# Fitting a nanobody to a putative pre-16S rRNA nuclease

How does a binder grip a surface that mixes exposed backbone, greasy side chains and charges? Polar groups give up water when buried and need new partners, while nonpolar groups need a matching shape. That is the problem posed by this site on a putative pre-16S rRNA nuclease from an Actinomycetota bacterium, where a strand lies among loops and helices.

Target sequence: MTTGLALVRKIALDIGSKRIGIAITDETNTLARPLTTIERSNVKTEAKMLTRIIKENEVDIIVAGMPVDLKGAKGVAAQNIEEYLEKLDKLTDTPIIRYDERFTTKIAEDFLRASGLKKGKRKKIIDEAAATIILQNYLEHAKKNQA

Starting nanobody (VHH): QVQLVESGGGPVEAGGSLRLSCAASGRTSSTYNMAWFRQAPGKEREFLSVLGKNGNIISIADSVKGRFTMSRDPAKITVYLQMNGLKPEDTAVYYCAALSSHTFWFYPPASEYSDWGQGTQVTVSS

Co-folded model of the target and the binder:
């Protein structure tokens, strides 16, 4: 009987210009759910808030959504997120995986329909929903990579 | 700086198996992830697999999923690539790479890695 293995969770970030939506996995790392939204101010303050979330939830991986275009090129939004992640990398020891949001297009549409969320109605909920979609796709993608 | 040495390559018949090793030495305390790449003749280096610092597989390329497995010796800074069901199109030089940053793409491009081994040749005959 194998005992004593810590259950570790994963979080995802939907990094916008004003807010960061955060989602977290359940105890089994099978389902993502919304967690909270951080109002952006400066990267050091945000890293402290993330560090608290990481410690309190025993998080081992941060997944950051990257909005690349259909050809894989990084537009202004993706470049801004890249610069943010480079700064965040210096402020946390938790691995940050950049995840291509092109993998999420169909699943995002299905999730929004199933959840009842409507574009533009509640921005905190929408940001957390986007992070949840990113994390759910990552979990399914990573599960398929592990034999 | 970290120094990487691959071993375990060689000739193998189609359908066969090989286990590649990558031994790391030098300043290994800052190495966060180790990855395998390969380069077939006339092609760019192709990502295969990456382990996080805890020894968990972060991702593996679709082209080798189900056939290749990456692992780490928990007592050493050595990583392995177990290759099963080898095909002639797996013929390539296989490279180990290391990165000290803990921020990387789910499928990391070769350009993200700063430390590379010299490679080990795998040749799969039909």
């Amino acid at each position: 009987m194998t005992t004593g293995l810590a259950l570790v969770r994963k979080i995802a970030l939907d990094i916008g210009s004003k807010r960061i939506g955060i989602a977290i996995t359940d105890e089994t790392n099978t389902l993502a759910r919304p967690l909270t939204t951080i109002e952006r101010s400066n990267v050091k303050t945000e890293a402290k808030m993330l560090t608290r979330i990481i410690k309190e939830n025993e998080v081992d991986i941060i997944v950051a959504g990257m909005p690349v275009d259909l050809k894989g090129a990084k537009g202004v939004a993706a470049q801004n997120i890249e610069e943010y992640l480079e700064k965040l990398d210096k402020l946390t020891d938790t691995p940050i995986i950049r995840y291509d949001e092109r993998f999420t297009t169909k699943i995002a549409e299905d999730f929004l329909r199933a959840s009842g969320l409507k574009k533009g109605k509640r921005k905190k909920i929408i940001d957390e929903a986007a992070a949840t979609i990113i994390l759910q796709n990552y979990l399914e993608h990573a599960k398929k990579n592990q034999a | 700086q970290v120094q990487l040495v691959e071993s375990g390559g060689g000739p193998v018949e189609a359908g066969g198996s090989l286990r590649l090793s990558c031994a790391a030495s030098g300043r290994t305390s800052s190495t966060y992830n180790m990855a395998w790449f390969r380069q077939a003749p006339g092609k760019e280096r192709e990502f295969l697999s990456v382990l996080g610092k805890n020894g968990n597989i972060i991702s593996i390329a679709d082209s080798v999923k189900g056939r290749f497995t990456m692992s780490r010796d928990p007592a050493k800074i050595t990583v392995y690539l177990q290759m099963n069901g080898l095909k002639p199109e797996d013929t390539a030089v296989y490279y180990c790479a290391a990165l000290s940053s803990h921020t990387f793409w789910f499928y990391p491009p070769a350009s993200e890695y700063s430390d590379w081994g010299q490679g080990t040749q795998v040749t799969v005959s039909s």

All structures and binding outcomes here are computed, with no affinity measurement behind them. Residues are numbered sequentially along each chain, without an antibody numbering scheme. Each design is made from the running best and compared with it.

## 1. Gly52 to Val

Q: Binder Gly52, in CDR2, has no steady target contact. True or false: the Val variant would outperform the starting design in binding the target.

A: True, it is predicted to outperform it by a wide margin. Val52 rests against target Pro95, although binder His102 loses a hydrogen bond to target Asp89. The small branched side chain probably covers nonpolar surface that glycine leaves bare. This becomes the running best.

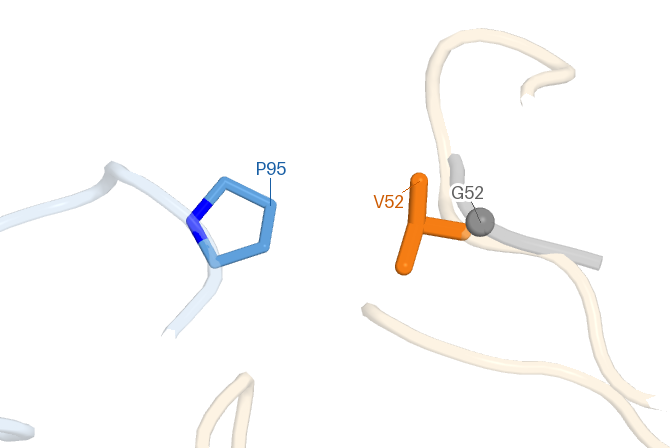
Gly52 to Val beside target Pro95, with the old side chain gray, the new one orange and target residues blue. Here and below, any dashes link polar atoms that lie close in one sampled model; the description keeps to bonds found in a majority of the models.

## 2. Glu112 to Asp

Q: Binder Glu112, in CDR3, forms a salt bridge with target Arg98. Should I expect Asp to boost binding?

A: No, expect about the same binding. The shorter acid loses the bridge, while contacts elsewhere are both gained and lost. Either these offset the loss or the bridge contributes little. Glu112 stays.

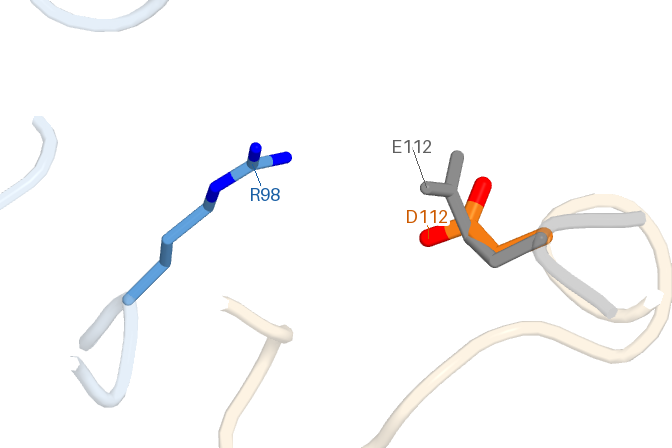
Glu112 to Asp, with target Arg98.

## 3. Ser59 to Arg

Q: Binder Ser59, in CDR2, only grazes target Asn145. How does Arg look for binding?

A: Poor; predicted binding deteriorates. Arg59 hydrogen-bonds to target Tyr138 and binder Ile57 gains contact with target Ile61, but binder Asn56 and Ile58 let go of target Asp60 and Ile97, respectively. Accommodating a larger, charged residue seems to unsettle its neighbours. Ser59 stays.

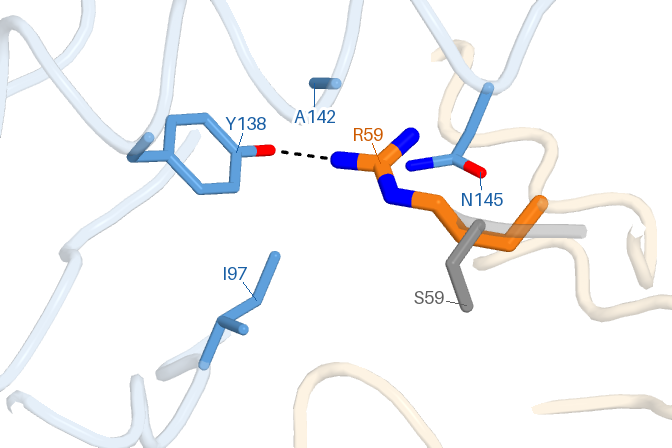
Ser59 to Arg, with target Ile97, Tyr138, Ala142 and Asn145.

## 4. His102 to Tyr

Q: Binder His102, in CDR3, lies against target Asp89 and the loop from Thr92 to Pro95, hydrogen-bonding to the backbone of Asp89 and Thr92. Is complex formation favoured or disfavoured by Tyr?

A: Disfavoured, in the prediction. Tyr102 keeps its main-chain bonds and touches target Asp89 and Asp93, but loses histidine's side-chain bonds and the rest of the loop. The longer ring probably cannot place a donor where this backbone needs one. The change is dropped.

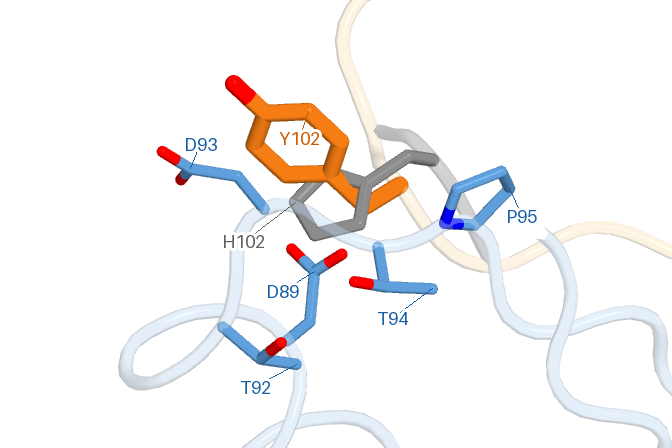
His102 to Tyr, with target Asp89 and Thr92 through Pro95.

## 5. Trp105 to Gln

Q: Binder Trp105, in CDR3, lies against target Met66, Arg98 and Asp100. True or false: the Gln variant would outperform the running best.

A: False, it is predicted to underperform badly. No reliable pose emerges, so new contacts cannot be described. A flexible amide is probably a poor substitute for a broad indole ring, which can cover both methionine and arginine. Trp105 stays.

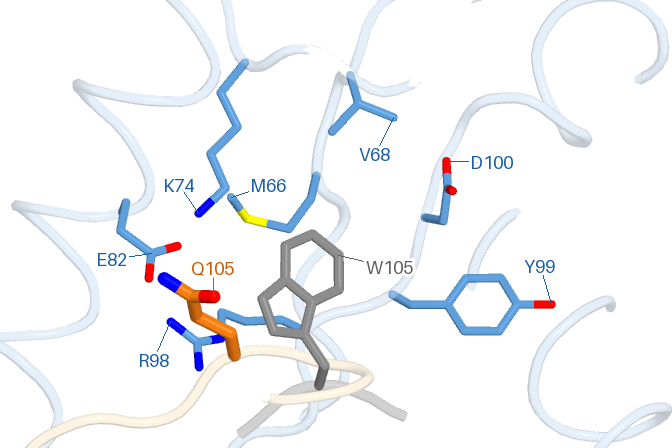
Trp105 to Gln, laid onto the earlier design's pose, with target residues including Met66, Arg98 and Asp100.

## 6. Leu99 to Ser

Q: Binder Leu99, in CDR3, makes no lasting contact with the target. Should I expect Ser to boost binding?

A: Yes, a boost is predicted. Ser99 makes no lasting contact either, but nearby bonds rearrange: binder His102 regains its bond to target Asp89 and binder Thr103 bonds to the backbone of target Ile96, while binder Ser101 and Thr103 each lose a bond to Asp89. The effect may come through loop shape, though the contacts do not settle it. This becomes the running best.

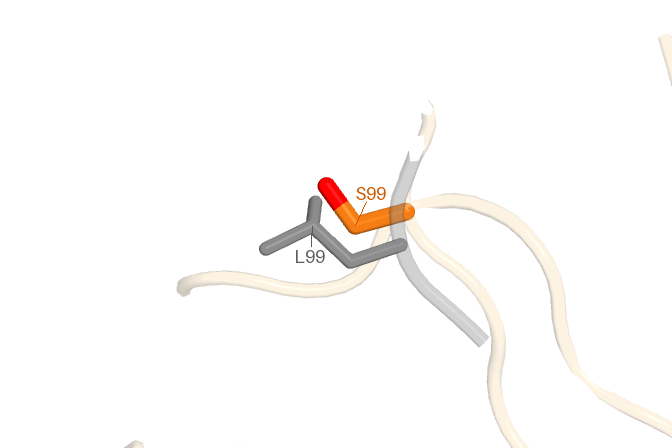
Leu99 to Ser, with no target residue close enough to be drawn.

## 7. Val52 to Gly, Phe106 to Tyr, Tyr107 to Gly and Pro108 to Gly

Q: Binder Val52 touches target Pro95. In CDR3, Phe106 nestles among target Ile97, Tyr99, Tyr138, His141, Ala142 and Asn145; Tyr107 hydrogen-bonds to His141 and Asn145; and Pro108 has no steady contact. How do these four changes look for binding?

A: Very poor; predicted binding deteriorates sharply. The pose shifts. Tyr106 gains hydrogen bonds to the target helix but leaves Ile97, Gly52 hardly reaches Pro95, and neither CDR3 glycine holds a contact. Lost packing and a floppier loop are plausible causes, but no single change can be blamed. None is kept.

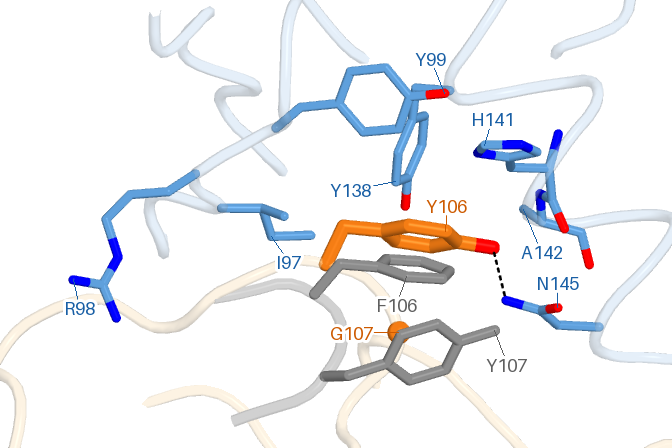
Phe106 to Tyr and Tyr107 to Gly, with target residues including Ile97, Tyr138, His141 and Asn145.

## 8. Ile58 to Leu, Phe104 to Met, Trp105 to Tyr and Tyr107 to Leu

Q: Binder Ile58 (CDR2) and Phe104 (CDR3) both touch target Ile97, and Phe104 pairs its backbone with target Ile96 and Arg98. Binder Trp105 covers target Met66, Arg98 and Asp100, and binder Tyr107 bonds to target His141 and Asn145. Is complex formation favoured or disfavoured by this set?

A: Strongly disfavoured, as modelled. Leu58 and Met104 keep their predecessors' contacts. Tyr105 bonds to target Lys74 and Glu82 but leaves Met66 and Asp100, and Leu107 loses touch with the target. Reduced aromatic coverage may contribute, though the four effects cannot be separated here. The set is dropped.

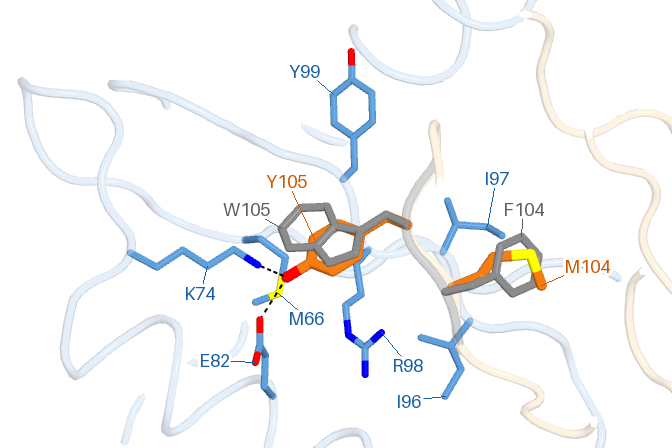
Trp105 to Tyr and Phe104 to Met, with target residues including Met66, Lys74, Glu82, Ile97 and Arg98.

## 9. Ser59 to Asp

Q: Binder Ser59 still just brushes target Asn145. True or false: the Asp variant would outperform the running best.

A: False, it is predicted to fall far behind. Asp59 finds no steady partner, and binder Ile57, Ile60 and His102 lose main-chain bonds to target Gln146, Asn145 and Asp89, respectively. Since both charges fare badly, this position may need something small and neutral. Ser59 stays.

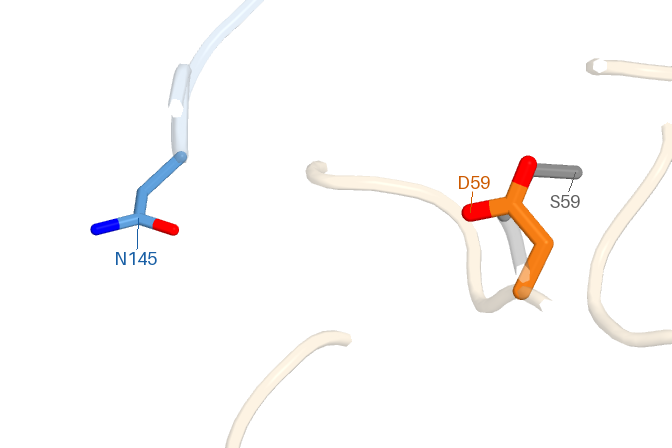
Ser59 to Asp, with target Asn145.

## 10. Met34 to Ile, Ile57 to Val, His102 to Asn and Phe104 to Ile

Q: Binder Met34, in CDR1, has no steady contact, and binder Ile57, in CDR2, bonds through its backbone to target Gln146. Binder His102 engages target Asp89, Thr92 and Asp93, while binder Phe104 pairs with the target strand and touches Ile97. Should I expect these changes to boost binding?

A: Yes, a boost is likely on the prediction. Asn102 hydrogen-bonds to the backbone of target Thr92, Asp93 and Thr94. Val57 and Ile104 preserve the old contacts, and Ile34 makes none. Binder Asn54 also gains contact with target Asp60 and Pro95, and binder Asn56 with target Ile61. A compact amide plausibly suits the target loop, but the credit belongs to the group. All four enter the running best.

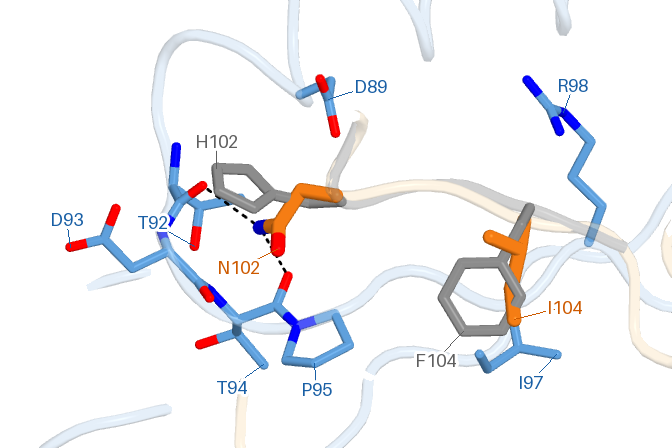
His102 to Asn and Phe104 to Ile, with target Asp89, Thr92 through Pro95, Ile97 and Arg98.

## 11. Phe106 to Leu

Q: Binder Phe106 sits among target Ile97, Tyr99, Tyr138 and His141. How does Leu look for binding?

A: Poor; computed binding weakens. Leu106 touches the same residues and keeps the backbone pairing with target Arg98, so contacts alone explain little. A flat ring probably fits these largely aromatic surroundings more closely. Phe106 stays.

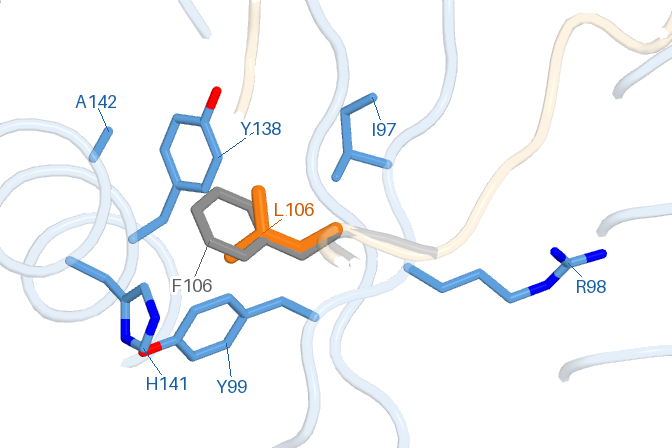
Phe106 to Leu, with target residues including Ile97, Tyr99, Tyr138 and His141.

## 12. Ile58 to Leu

Q: Binder Ile58 leans on target Ile97. Is complex formation favoured or disfavoured by Leu alone?

A: Heavily disfavoured, in the model. Leu58 touches target Tyr138 as well as Ile97, but binder Asn56, Val57 and Asn102 lose contacts with target Ile61, Gln146 and Asp93, respectively. Moving the side chain's branch point may displace CDR2, and could have contributed in design 8 too. Ile58 stays.

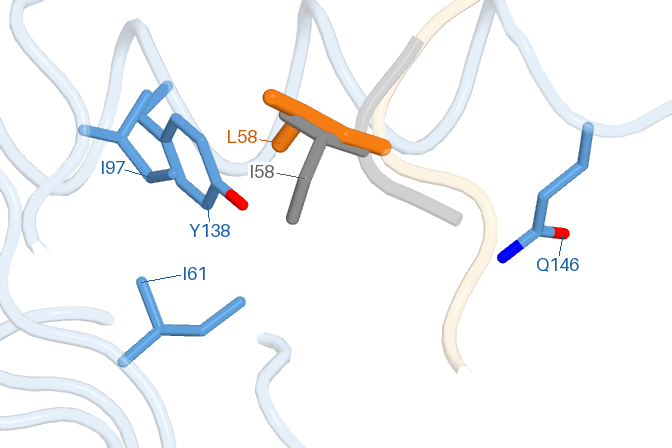
Ile58 to Leu, with target Ile61, Ile97, Tyr138 and Gln146.

## 13. Glu112 to Asp

Q: Binder Glu112 forms its salt bridge with target Arg98 in the current running best too. True or false: the Asp variant would outperform it.

A: False, the two are predicted to roughly tie. Asp112 scarcely reaches Arg98, and nothing else compensates. Together with design 2, this suggests the bridge adds little, perhaps because water competes for both charges. Glu112 stays.

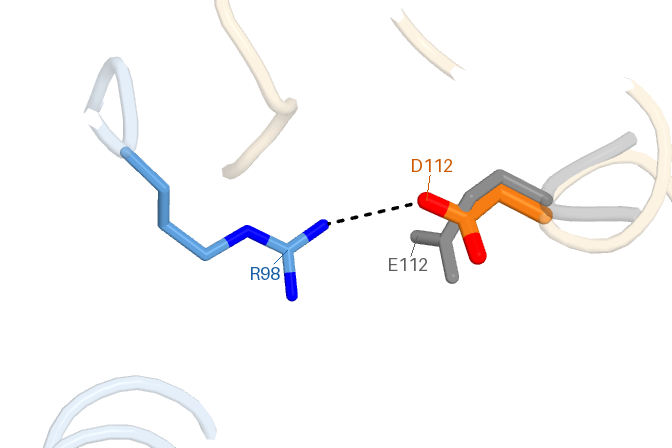
Glu112 to Asp, with target Arg98.

## 14. Ile104 to Gln

Q: Binder Ile104 pairs its backbone with target Ile96 and Arg98 and touches Ile97. Should I expect Gln to boost binding?

A: No, expect essentially no change. Gln104 keeps all these contacts. The position appears to work mainly through its main chain, which would explain why a polar side chain is tolerated. Ile104 stays.

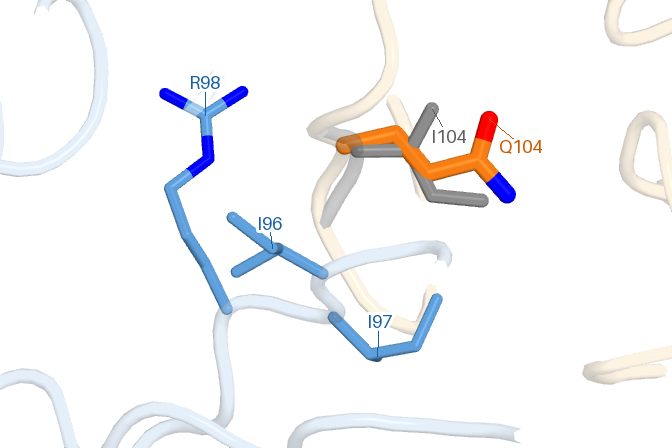
Ile104 to Gln, with target Ile96, Ile97 and Arg98.

## 15. Tyr107 to Lys

Q: Binder Tyr107 lies against target His141 and hydrogen-bonds to it. How does Lys look for binding?

A: Poor; modelled binding declines. Lys107 only skims target His141 and Asn145, and binder Asn102 loses its bond to target Asp93. A flexible, charged chain probably cannot replace a ring that offers both a flat face and a hydroxyl. Tyr107 stays.

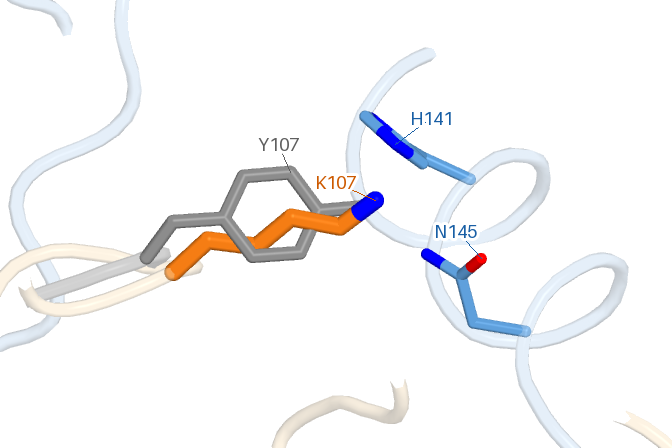
Tyr107 to Lys, with target His141 and Asn145.

## The best design and what this target wants

Design 10 is the best overall, with a confidently modelled interface and far better predicted binding than the start. It carries Met34 to Ile, Gly52 to Val, Ile57 to Val, Leu99 to Ser, His102 to Asn and Phe104 to Ile.

Final sequence: QVQLVESGGGPVEAGGSLRLSCAASGRTSSTYNIAWFRQAPGKEREFLSVLVKNGNVISIADSVKGRFTMSRDPAKITVYLQMNGLKPEDTAVYYCAASSSNTIWFYPPASEYSDWGQGTQVTVSS

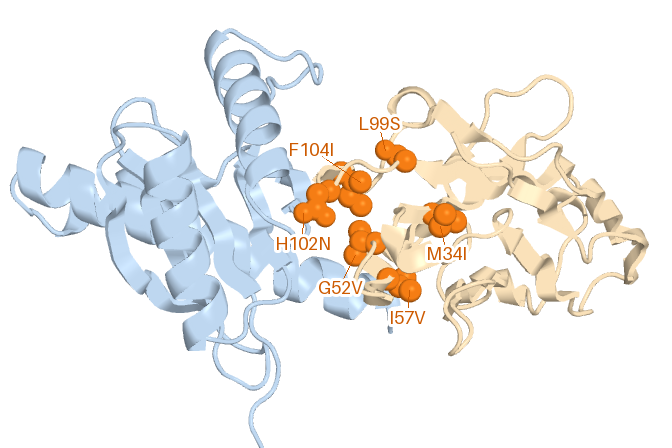
The whole final complex, with the target pale blue, the binder pale orange and side chains that differ from the start as orange spheres.

The predictions favour a CDR3 that pairs backbone to backbone with target Ile96 and Arg98, using binder positions 102, 104 and 106. Position 104 tolerates different side chains, whereas 102 seems to suit a compact hydrogen-bond donor facing the target loop. Aromatic residues are favoured next to these: Trp105 over target Met66 and Arg98, Phe106 among target Ile97, Tyr99, Tyr138 and His141, and Tyr107 against His141.

In CDR2, they favour Val52 on target Pro95, Ile58 on target Ile97 and a small, neutral residue at 59. Away from direct contact, Ser is preferred to Leu at binder position 99, and the salt bridge from binder Glu112 appears dispensable.

The predictions argue against charge at binder position 59, Tyr at 102, Leu at 58 and removing the rings at 105 to 107. A new contact is worth little if making it disturbs the ones already there.